Designing a minibinder against SsgA

A tryptophan sits among leucines, valines and a phenylalanine on the strands that form this site on SsgA, a sporulation and cell division protein from Streptomyces. Loops bearing charged and polar residues border the patch.

Target sequence: MPQHPVAPLPAPRVLTRPMAMELLTPDVAVRIDTTVGYDSRDPHALSIAFHLLGEDTVVWRVDREMILTGSLQPAGDGEVRLRPAPDGGLLLRLGRAGQRAVVRCEQEALGRFVRDTFVLVPQGTEERHIDWGPLLASLRR

Starting binder, 65 residues: QSESILLRMLRSILRGLGLSEEEREEIVERAARALEAAAEEDDDDDEEVEEIVRSILIAVRKYLR

Structure prediction before any mutation:
Amino acid sequence: MPQHPVAPLPAPRVLTRPMAMELLTPDVAVRIDTTVGYDSRDPHALSIAFHLLGEDTVVWRVDREMILTGSLQPAGDGEVRLRPAPDGGLLLRLGRAGQRAVVRCEQEALGRFVRDTFVLVPQGTEERHIDWGPLLASLRR
Amino acid sequence: QSESILLRMLRSILRGLGLSEEEREEIVERAARALEAAAEEDDDDDEEVEEIVRSILIAVRKYLR
Repeated sequence: MPQHPVAPLPAPRVLTRPMAMELLTPDVAVRIDTTVGYDSRDPHALSIAFHLLGEDTVVWRVDREMILTGSLQPAGDGEVRLRPAPDGGLLLRLGRAGQRAVVRCEQEALGRFVRDTFVLVPQGTEERHIDWGPLLASLRR
Repeated sequence: QSESILLRMLRSILRGLGLSEEEREEIVERAARALEAAAEEDDDDDEEVEEIVRSILIAVRKYLR
């Protein structure tokens, strides 16, 4: 039972933006249509949605702080890994070892999107946007 | 879906190139076997994965000529 009243949650804020990304191979880069998204109810993460022909849309959740780190140096040790590209872009390495897709995007474009998310939900204020009610309710079941 | 994001991207690319469903699934299945075999021998080598994908795309381009 809480000892203090719970502050009201801020109104949800959502951003979405189309973004060009490319699947890389040594000799060939192939355009993949992509949408990046942010929802303040999940304040630490971006969604990266890959729109594939004849396939269900594939959505990856990526920590927004990892984007900033990955723009400067390798970041991540799981199924989402980031690093700067030699040509000044950003490389996303997605999937399990031995089966990773390497996808390139423009570092400036993704960086602007991340900066816009920090305008909506400043760093250090993320907890204020999380509704713990559904999780707590599920634990009582 | 248990299929890797890489294989799903490959299928999308093949569809955009106009390959038939039978052709796409054969190529994707061959790619999946090659990637699985490479992973059994290898730790975490993205270069081998990229070469497998490259060789498939080159072969497809030759086939379409």

The binder's first helix lies against that tryptophan, target W60, and its third helix reaches target T25, P26 and D27. Nothing here is measured: structures and outcomes alike are computed predictions. Every change is to the binder, and each mutant is built on and compared with the running best.

Is binding up, down or flat after A39→Y + R54→Q? Far down, by prediction, so the starting design stays. Binder R54, in the third helix, lies against target P26 and forms a salt bridge with D27, while loop residue A39 only grazes target G98. The mutant cannot be placed reliably, and either the lost charge or the added bulk could be responsible.

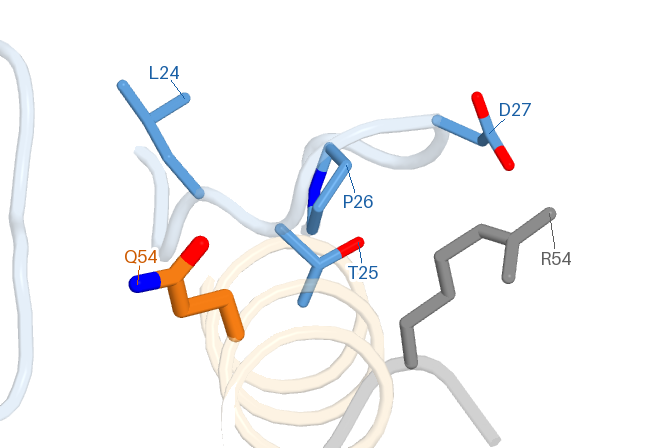
R54→Q is overlaid on the earlier pose near target T25, P26 and D27, with the old side chain gray, the new one orange and target residues blue. Each close-up shows one of several predicted models, with close polar atoms joined by dashes; some don't hold up in repeat predictions, and the text doesn't count them.

Would I5→M + L6→P make the binder better? Probably not; it looks far worse in the model and is dropped. In the first helix, I5 rests on target V58, W60 and L94, and L6 on target L23 and Q99 to A101. No dependable pose remains. Proline may disrupt the helix, though its effect is not isolated.

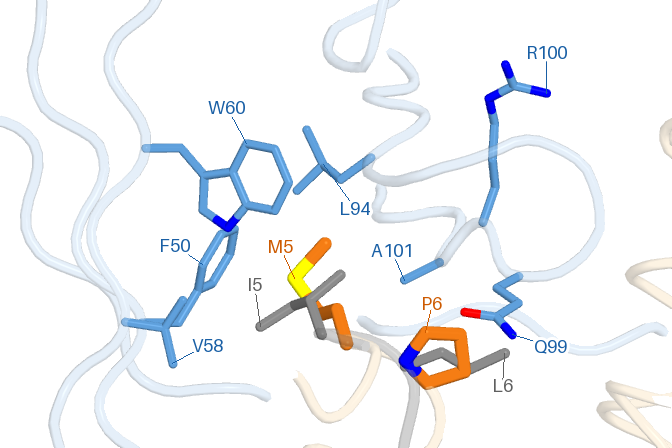
I5→M + L6→P is overlaid on the earlier pose near target V58, W60, L94 and A101.

Can I order L35→F + E50→L without worrying about losing binding? Yes, predicted binding improves greatly, and this becomes the running best. In the second helix, L35 only brushes target G98, whereas F35 rests against target Q99. In the third, a glutamate that scarcely meets the target gives way to a leucine seated on target V102. The binder's D43 also gains a backbone hydrogen bond to target R100. A nonpolar side chain plausibly suits the valine better than a charge does, but the credit belongs to the pair.

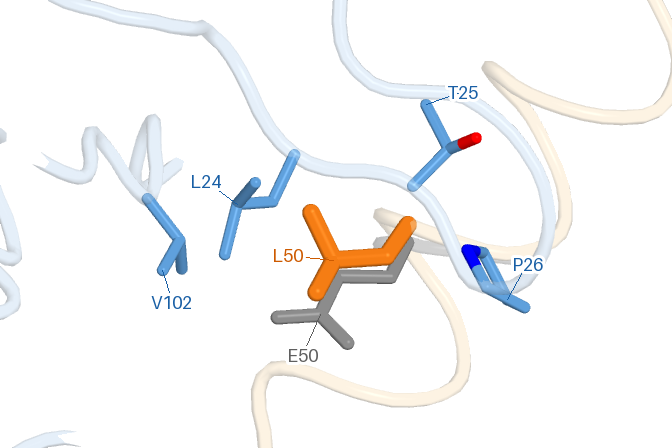
E50→L is shown with target L24, T25, P26 and V102.

Is S4→R + R11→M + L57→R neutral for binding? No, it is predicted to be very detrimental and is discarded. It replaces a loop serine touching target Q99, removes the first-helix R11's salt bridge to target E55, and puts a third-helix charge near target V30. Without a trustworthy pose, these possible causes cannot be separated.

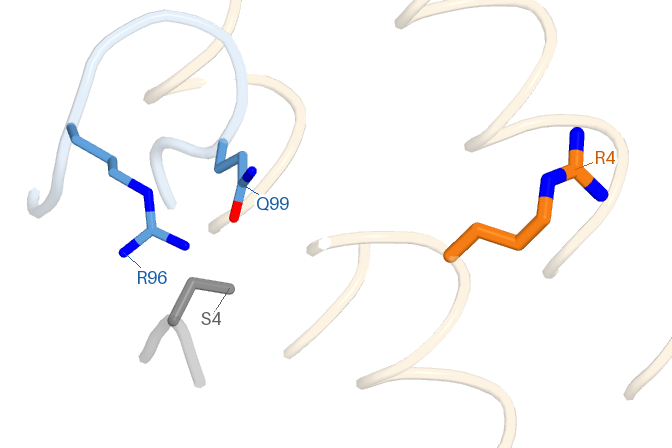
S4→R is overlaid on the earlier pose near target R96 and Q99.

What happens to binding if we go with R54→S? It improves in the prediction, giving a new running best. Arginine's salt bridge gives way to hydrogen bonds with target T25 and D27, including the D27 backbone. Binder I58 settles against target D27 and binder D46 against target R100, although binder D43 loses its hydrogen bond. The small hydroxyl side chain seems to fit this edge more closely.

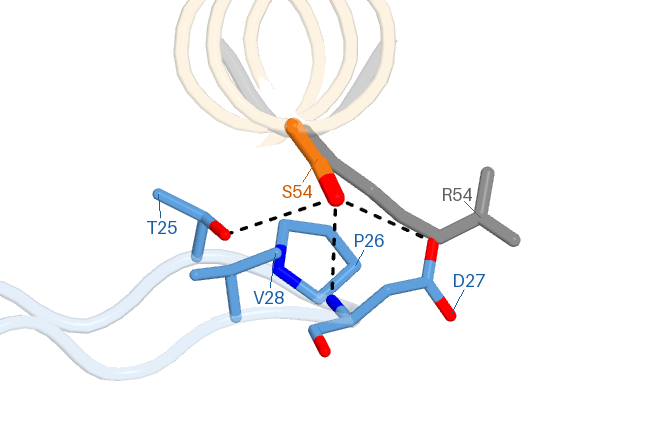
R54→S is shown with target T25, P26, D27 and V28.

Up, down or flat: binding after F35→V + E36→Q + L50→W? Sharply down, as computed, so none is kept. Binder V35 still meets target Q99, and position 36 has no lasting contact either way. Binder W50 reaches beyond target V102 to P26 and R93, but binder L6, V49 and E51 each lose a contact. The large ring may displace its neighbors.

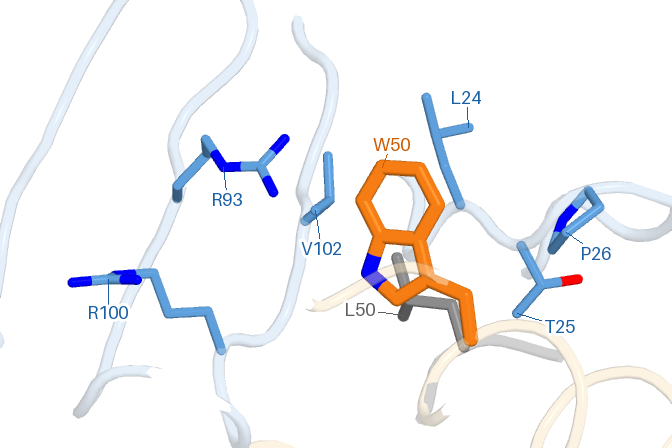
L50→W is shown with target P26, R93 and V102.

Would R8→K + A32→S make the binder better? Probably not; predicted binding looks unchanged, and the running best stays. First-helix R8 forms a salt bridge with target E55, bonds to the D56 backbone and touches V58, while lysine only skims that area. Those contacts appear dispensable. Binder position 32, in the second helix, stays off the interface.

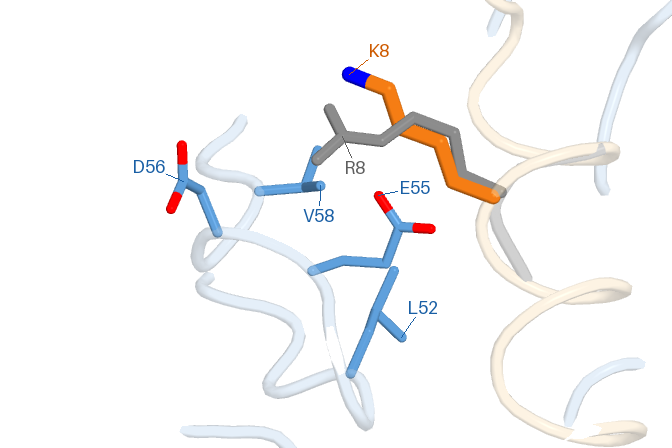
R8→K is shown with target L52, E55, D56 and V58.

Can I order L50→I without risking binding? No, binding is expected to drop, so leucine stays. Isoleucine keeps target V102 and adds L24 and P26, yet binder M9, D46 and E51 lose their packing against target L23, R100 and P26, respectively. Branching near the backbone may shift the helix, at a cost that new polar contacts elsewhere do not repay.

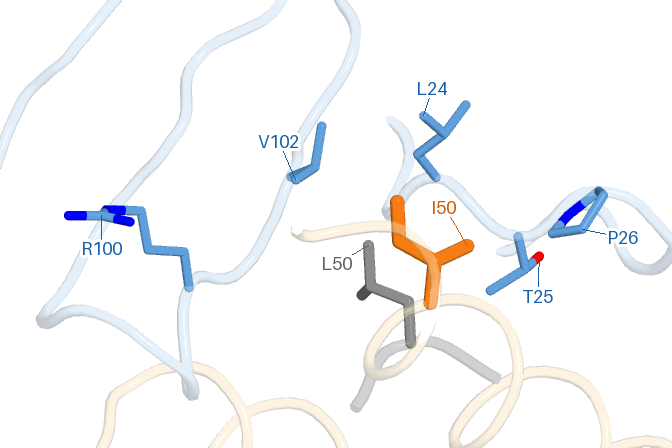
L50→I is shown with target L24, P26, R100 and V102.

Is I5→L + R15→I + D43→E neutral as far as binding goes? No, it is beneficial in the model, and all three join the running best. Binder L5 keeps target W60 and L94 and trades V58 for F50 and A101, while binder M9 gains target I32. Further along that helix, I15 keeps target L53 but not G54, and loop residue E43 has no stable contact. A better fit in the hydrophobic patch is a plausible cause, though no change is tested alone.

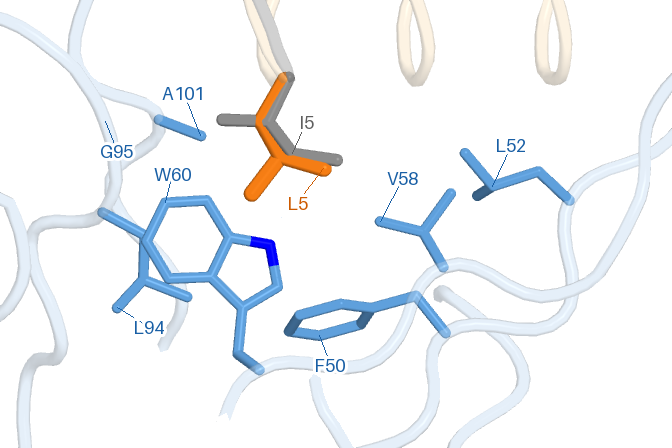
I5→L is shown with target F50, V58, W60, L94 and A101.

What happens to binding with A38→L? Nothing really; the prediction is roughly unchanged, and alanine stays. Neither side chain engages the target from this loop position.

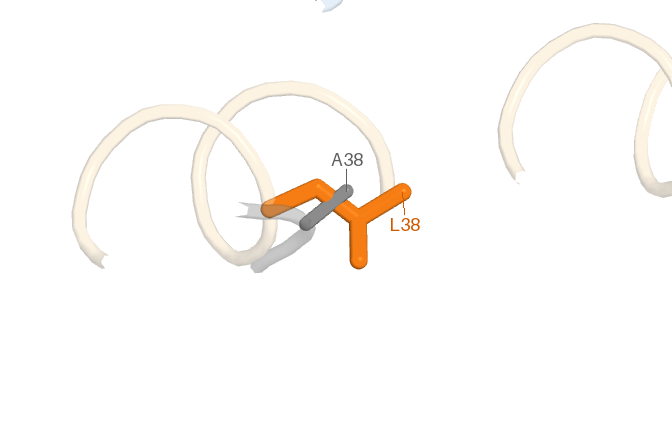
A38→L is shown, with no target residue near enough to draw.

Does binding go up, down or stay flat after R8→K + E36→D + I56→T? Flat, by prediction, and the mutant is not adopted. Binder K8 still touches target E55 but loses the salt bridge and V58. Binder position 36 swaps a salt bridge with target R96, present in the running best, for a hydrogen bond to Q99. Third-helix position 56 stays out of contact. Neither salt bridge seems essential.

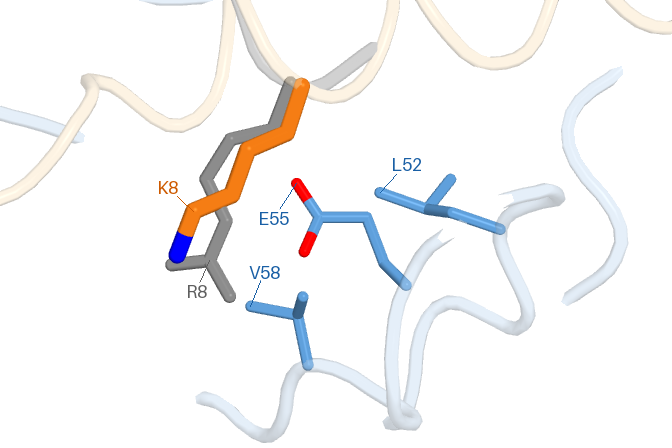
R8→K is shown with target L52, E55 and V58.

Would L6→Y + F35→N improve the binder? Probably not; it is modelled as far worse, has no reliable pose and is set aside. Tyrosine may be too large for leucine's place between target L23 and A101, and asparagine removes the ring lying on target Q99. Either could matter.

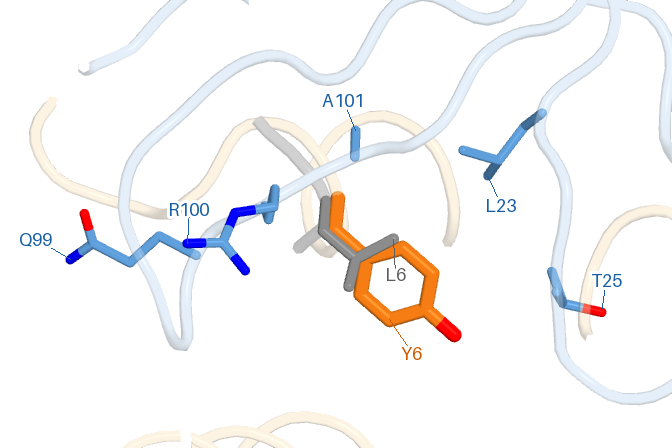
L6→Y is shown with target L23, Q99, R100 and A101.

Can I order V28→I + A32→S without losing binding? Yes, predicted binding holds steady, though the running best is not replaced. These second-helix positions of the binder make no lasting target contact before or after.

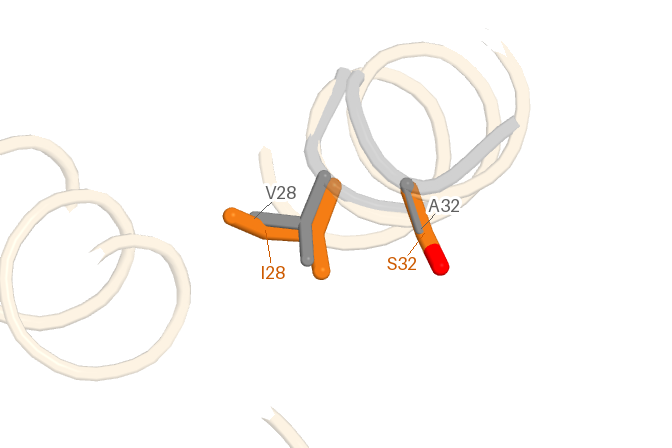
V28→I + A32→S is shown, with no target residue near enough to draw.

Is S12→M a neutral change? No, it is computed to be highly detrimental, and serine stays. From the first helix, S12 nestles against target L52 and L53 and hydrogen-bonds to the L53 backbone. The mutant finds no convincing pose, probably because methionine lacks the hydroxyl and needs more room.

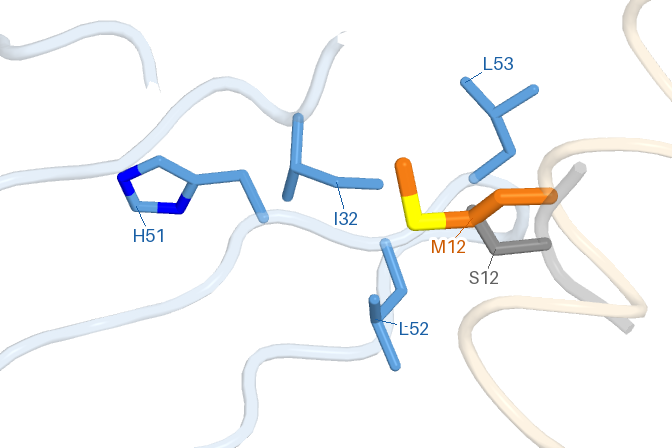
S12→M is shown with target I32, H51, L52 and L53.

What happens if we go with A39→R + S54→T? Predicted binding gets much weaker, so both are dropped. Binder R39 finds no steady partner. Binder T54 keeps the hydrogen bond to target T25 but merely touches D27, and binder R8 switches its salt bridge from target E55 to D56. Threonine's extra methyl may spoil the bonding geometry, although R39 could contribute.

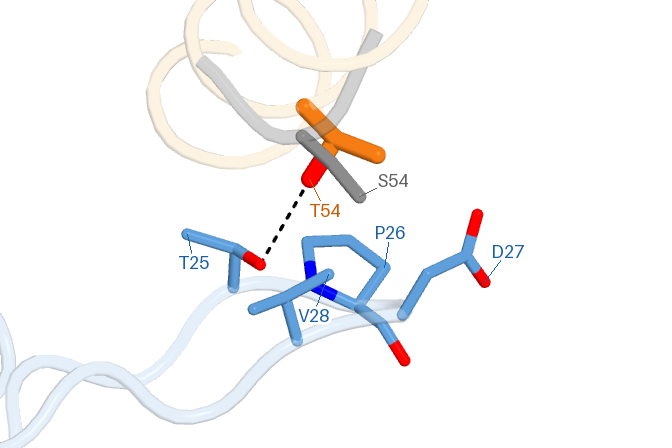
S54→T is shown with target T25, P26, D27 and V28.

Up, down or flat after M9→W + I58→K? Far down in predicted binding, and neither is kept. First-helix W9 retains methionine's target partners L23, I32, F50 and V103 and adds L52 and A101, while third-helix K58 gains a salt bridge to target D27. However, binder L6 loses target R100, R8 loses target V58, and S54 loses its bond to target T25. The tryptophan may wedge the surfaces apart.

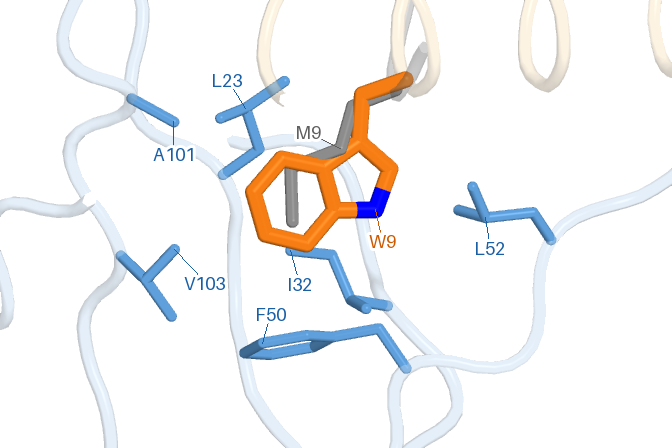
M9→W is shown with target L23, I32, F50, L52, A101 and V103.

Would S4→Y + L6→K + S54→T make the binder better? Probably not; it looks far worse in the model, cannot be placed with confidence and is discarded. It removes the serine bonded to target Q99, puts a charge beside target L23 and A101, and again alters the serine bonded to target T25 and D27. Burying lysine is a likely cost, but not an isolated one.

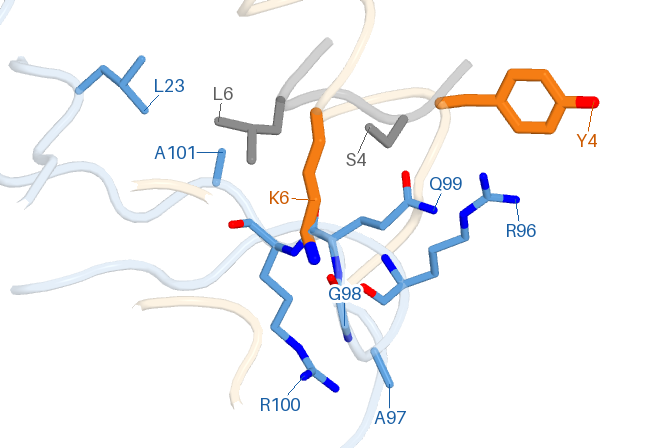
S4→Y + L6→K is overlaid on the earlier pose near target L23, Q99, R100 and A101.

The best design overall carries I5→L + R15→I + L35→F + D43→E + E50→L + R54→S. It is predicted to be far better than the start, with a confidently modelled interface.

Final sequence: QSESLLLRMLRSILIGLGLSEEEREEIVERAARAFEAAAEEDEDDDEEVLEIVSSILIAVRKYLR

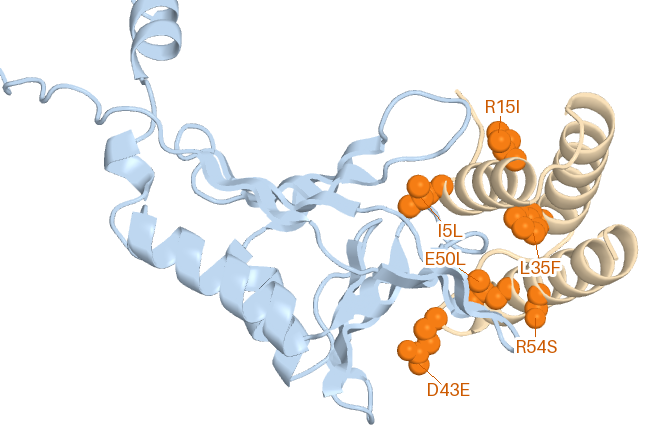
The final complex is shown with the target pale blue, the binder pale orange and the changed side chains as orange spheres.

What does this target want from a binder? The predictions favor medium-sized nonpolar side chains at binder positions 5, 6 and 9, covering target L23, F50, W60 and L94. They favor leucine at binder 50 against target V102, together with phenylalanine at binder 35 against target Q99. Serine suits binder positions 12 and 54, bonding to the target's L53 backbone and to its T25 and D27, respectively. Binder D46 pairs with target R93 and R100, though its importance is untested.

The predictions disfavor methionine at binder 12 and isoleucine at 50. With less certainty, since other changes accompany them, they also disfavor tryptophan at 9 or 50, threonine at 54, and proline, tyrosine or lysine at 6.